Interviewer: The target is actin-related protein 2/3 complex subunit 3: MVYHCSISVDASTKLACGAAVLPLKTQTAGPAPHVFEGQDVVDEAIYLFRSNVLFRKYDVKGPGDRTLIYLTLYINACLKATEDAKTKDQAKKILDALAQENFKIPGDVGFALGGFMAAPKTGAEGELFRGYMKQCREEVSIRILDFCFKKDGTPDKYWYAFAKKTFMNKNLS

The starting design is a 70-residue minibinder: NIERLRRKLYRLKRYALHLVREAKEIPDATLNEISKLVNEVEKGGLSEKEIKNLISRFQKAIEKVEKMMQ

Where do they meet?

Designer: Two binder helices cover a hydrophobic patch formed by target Y3, L54, F55, Y158 and F162, bordered by the positively charged R56, K164 and K165. All structures and binding outcomes here are computational estimates, not measurements.

Interviewer: The first candidate is D28->L, in binder helix 2. Is it worth it?

Designer: Probably not; binding is predicted to fall. The aspartate forms a salt bridge with target K164, while leucine gives up the charge and finds no lasting contact. The starting design remains the parent sequence, on which mutations are made.

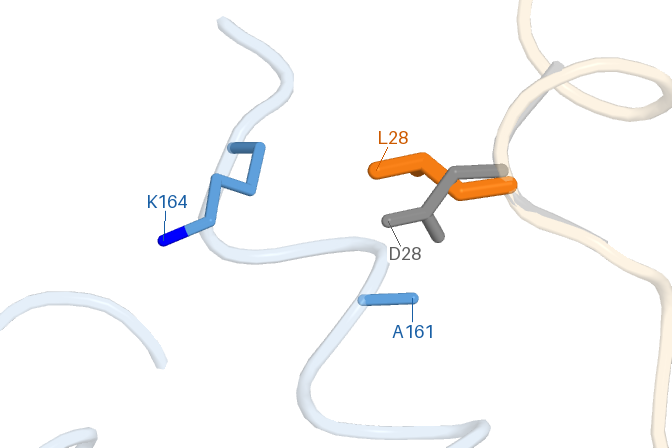
D28->L beside target A161 and K164, with the old side chain gray, the new one orange and target residues blue. Dashes in these pictures mark polar contacts in a single prediction; the text counts only contacts that most of the models share.

Interviewer: Does L17->K with I34->H improve binding, or is it a liability?

Designer: It's a severe predicted liability. Binder L17 rests against target Y3, S51 and F55, and binder I34 grazes target L54. The mutant cannot be placed reliably. Burying lysine's charge may be the trouble, but neither mutation is isolated.

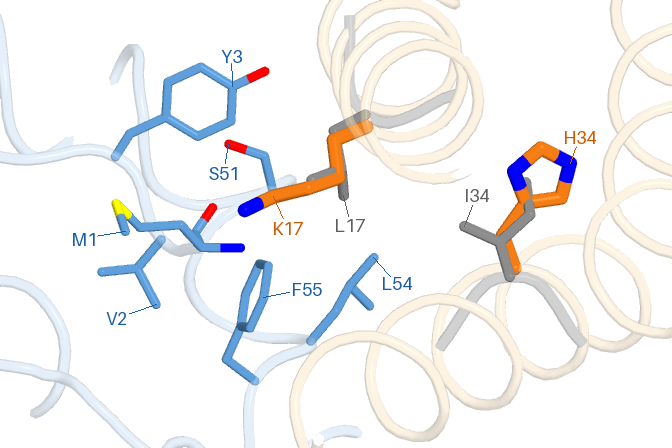
L17->K and I34->H laid onto the earlier pose, near target Y3, S51, L54 and F55.

Interviewer: Does R21->I, in helix 1, impair binding?

Designer: No, it improves predicted binding and joins the parent sequence. Arginine's hydrogen bonds to target Y3 and S51 disappear, but isoleucine keeps the packing against Y3, Y47 and S51 and the backbone hydrogen bond to R50. A compact hydrophobic group may suit this aromatic surface better than a flexible, charged one.

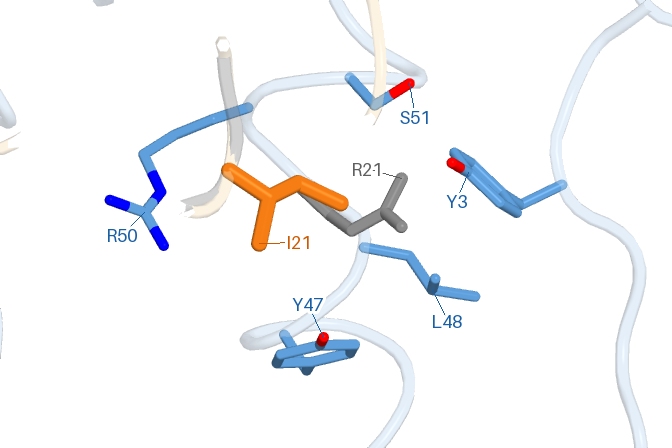
R21->I among target Y3, Y47, L48, R50 and S51.

Interviewer: What about I26->W, in the binder's loop? Worth making?

Designer: Probably not; binding is predicted to drop sharply. Both side chains lie against target Y158, and tryptophan even adds a hydrogen bond to it, so the contacts don't explain the loss.

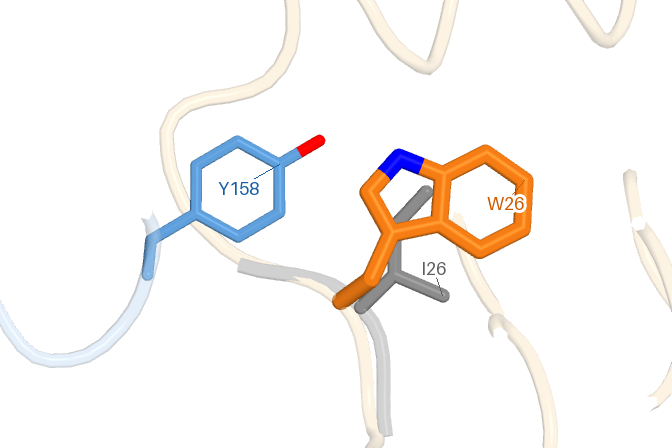
I26->W beside target Y158.

Interviewer: Is S35->E, in helix 2, an improvement or a liability?

Designer: A predicted improvement, and it is carried forward. Serine hydrogen-bonds to the backbone of target L54. Glutamate loses that bond but still touches L54, and forms salt bridges with target R56 and K165. Its charge and reach appear to suit this basic border.

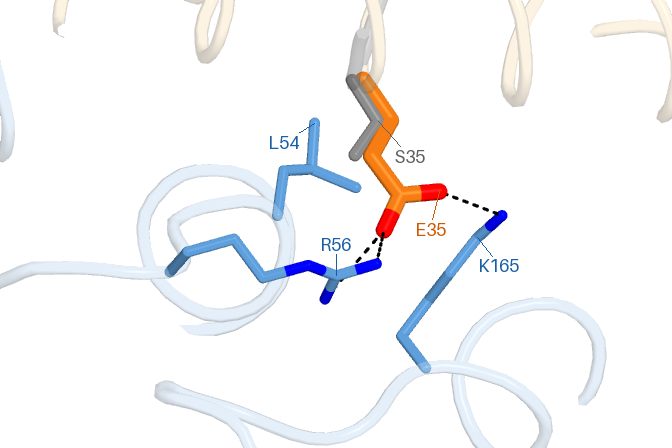
S35->E with target L54, R56 and K165.

Interviewer: Does V20->A with K24->R impair binding?

Designer: Yes, predicted binding is badly impaired. Binder V20 nestles against target R50, L54 and F162, whereas alanine keeps only the backbone hydrogen bond to Y158. Either residue at binder position 24 just brushes target Y158. The lost packing is the likelier cause, though the mutations come together.

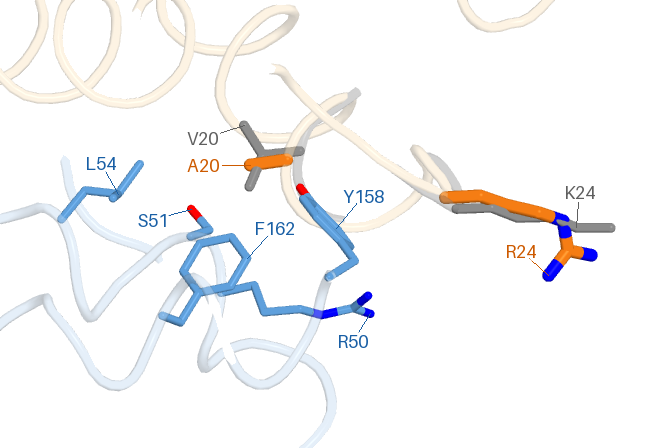
V20->A and K24->R near target R50, L54, Y158 and F162.

Interviewer: Would R14->K with N39->S be worthwhile?

Designer: Probably not; a large fall in binding is predicted. Binder position 14 makes only glancing contact before and after. Binder N39, however, hydrogen-bonds to the backbone of target L54 and R56 and leans on R56, which the shorter serine hardly reaches.

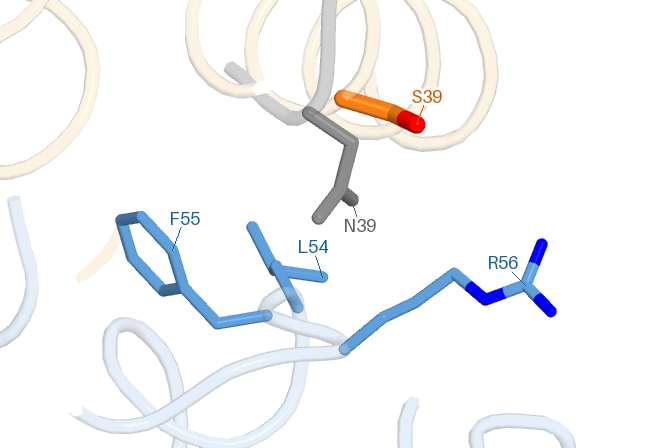
N39->S beside target L54, F55 and R56.

Interviewer: Does N39->S alone help or hurt?

Designer: It hurts predicted binding greatly, so the loss doesn't require R14->K. Serine holds no stable contact with the target, which suggests that asparagine's extra length is needed to span the gap from helix 2.

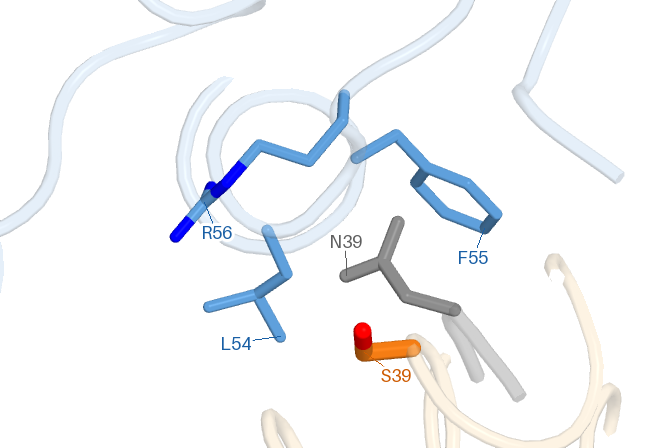
N39->S with target L54, F55 and R56.

Interviewer: Does K24->E impair binding?

Designer: No; binding is predicted to stay about the same. This loop position skims target Y158 with either charge, probably too lightly to matter. The parent sequence keeps K24.

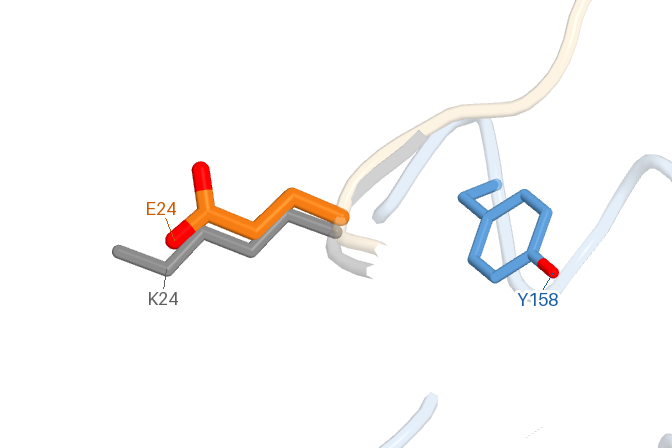
K24->E near target Y158.

Interviewer: Back in helix 1, is V20->L worth it?

Designer: Probably not; weaker binding is expected. Leucine keeps the contact with target L54 and the backbone bond to Y158, but loses R50 and F162. Binder L31 also leaves target L54, and binder N39 loses its bond to target R56. The larger side chain seems to disturb the surrounding fit.

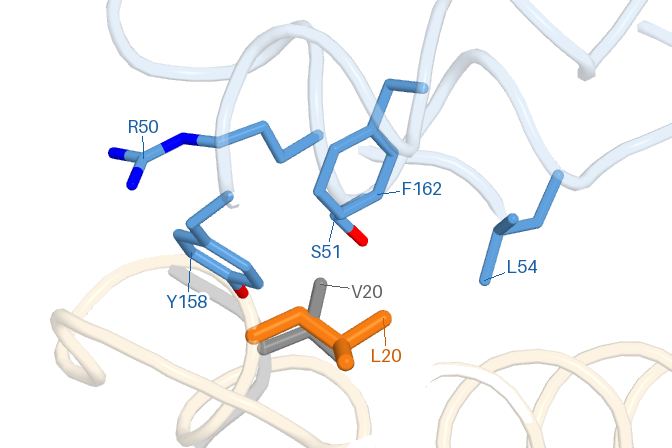
V20->L among target R50, L54, Y158 and F162.

Interviewer: And V20->E: improvement or liability?

Designer: A major liability for predicted binding, with no dependable bound arrangement. Glutamate would put a charge where valine meets target L54 and F162, and stripping water from that charge is probably costly.

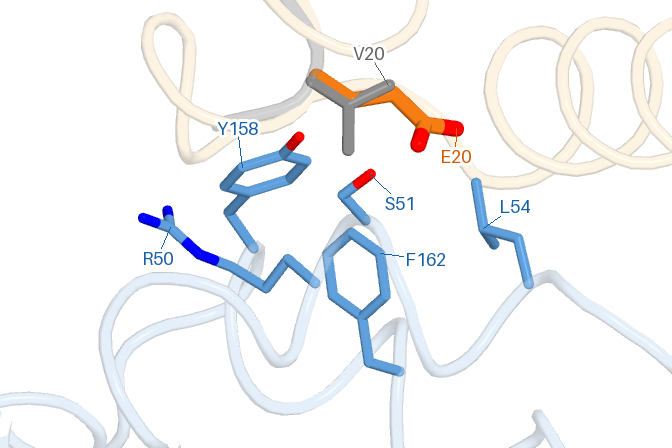
V20->E laid onto the earlier pose, near target R50, L54, Y158 and F162.

Interviewer: Does combining K24->E and N39->S impair binding?

Designer: Yes, modelled binding is impaired. Binder E24 stays peripheral, and serine again loses asparagine's contacts. Binder E42 gains packing against target R56 and a hydrogen bond to its backbone, which may be why the loss is milder than with N39->S alone.

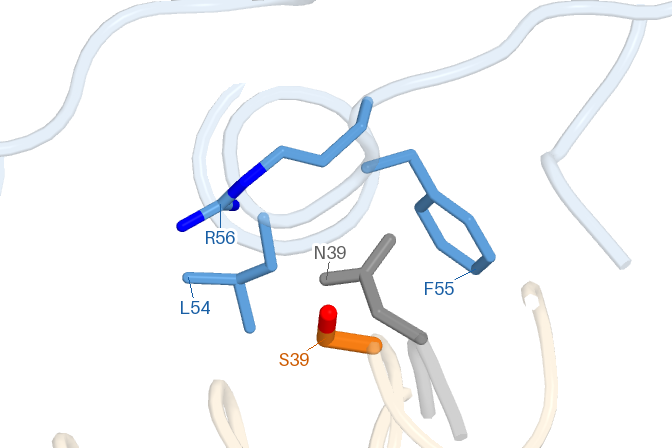
N39->S near target L54, F55 and R56.

Interviewer: Is E35->D with E42->M, both in helix 2, worth making?

Designer: Probably not; binding is predicted to fall steeply. Aspartate keeps both salt bridges but no longer packs against target K165. Methionine stays against target F55 but loses glutamate's hydrogen bond to the backbone of target M1. Binder L31 also parts from target L54. Either mutation could be responsible.

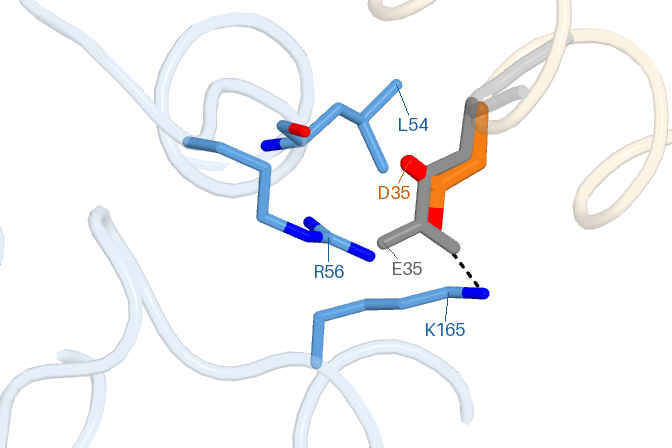
E35->D with target L54, R56 and K165.

Interviewer: Does K13->M with N32->D improve binding, or is it a liability?

Designer: It improves predicted binding, and both enter the parent sequence. Methionine settles against target M1, which lysine only grazes, and binder Y10 and R14 join it there. Aspartate replaces a hydrogen bond to target K165 with salt bridges to K164 and K165. Either mutation could drive the gain, which comes even though binder N39 loses its hydrogen bonds to the target backbone and binder L31 loses target L54.

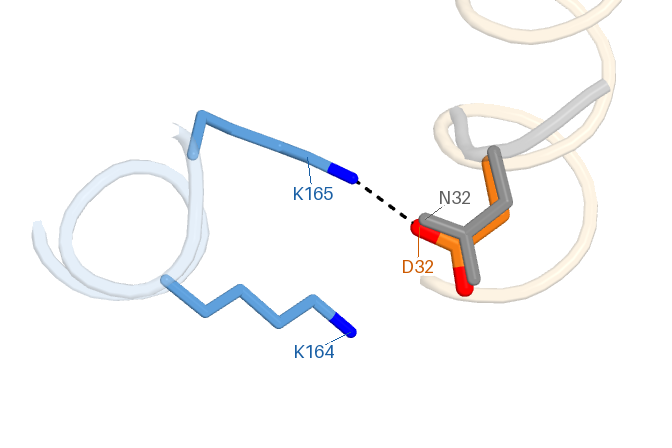
N32->D beside target K164 and K165.

Interviewer: Does L31->F, in helix 2, impair binding?

Designer: Yes, severely, according to the prediction. Phenylalanine keeps leucine's contacts with target F162 and K165 and adds L54, while binder E42 trades a backbone hydrogen bond to target K57 for packing. Those changes don't explain so large a loss; the ring may be too bulky.

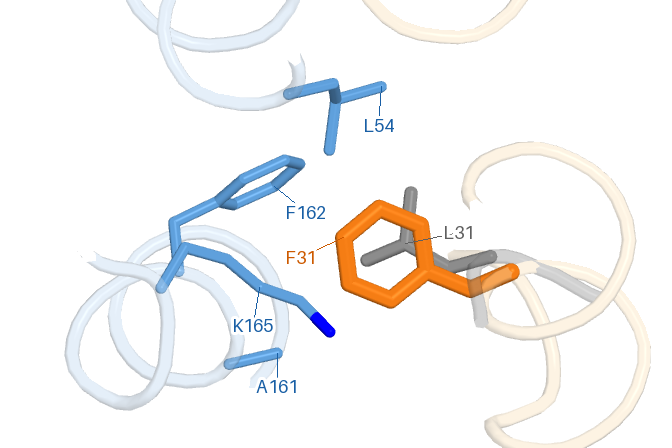
L31->F among target L54, A161, F162 and K165.

Interviewer: How about V38->T with E42->R? Worth it?

Designer: Probably not; binding is predicted to fall. Threonine still touches target F55 but brings a polar hydroxyl near the ring. Arginine gains a salt bridge with target D59, yet gives up glutamate's contacts with R56 and part of its hydrogen bonding to K57. Either change might outweigh the contacts that binder L31 and N39 recover.

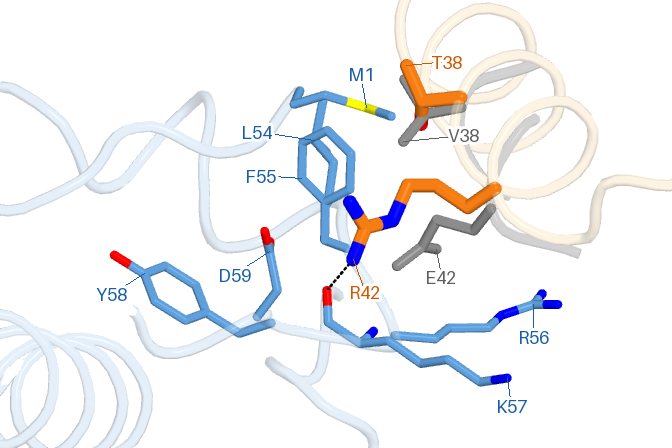
V38->T and E42->R near target F55, R56, K57 and D59.

Interviewer: Which design comes out best overall?

Designer: The one carrying K13->M, R21->I, N32->D and S35->E. Its interface is confidently modelled, and it is predicted to bind far better than the start: NIERLRRKLYRLMRYALHLVIEAKEIPDATLDEIEKLVNEVEKGGLSEKEIKNLISRFQKAIEKVEKMMQ

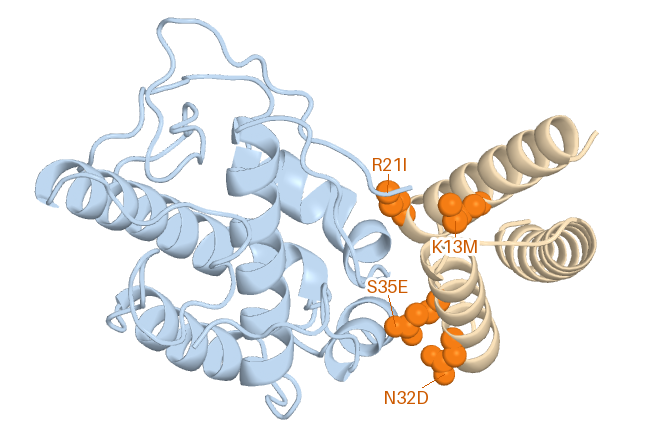
The final complex, with the target pale blue, the binder pale orange and side chains that differ from the start as orange spheres.

Interviewer: So what does this target want from a binder?

Designer: The predictions favor a closely fitted aliphatic center: binder L17 and V38 against target F55, binder V20 and L31 against target F162, binder I21 against target Y3 and Y47, and binder I26 against target Y158.

Around it, they favor acidic side chains, with binder D32 and E35 facing target K164 and K165, and binder E42 reaching the backbone of target R56 and K57. They also favor keeping binder N39 against target R56, and possibly a hydrophobic residue at binder position 13 beside target M1.

On the binder, they argue against charge at position 20 and probably 17, extra bulk at 20, 26 or 31, shortening N39 to serine, and trading the charge of D28 for leucine.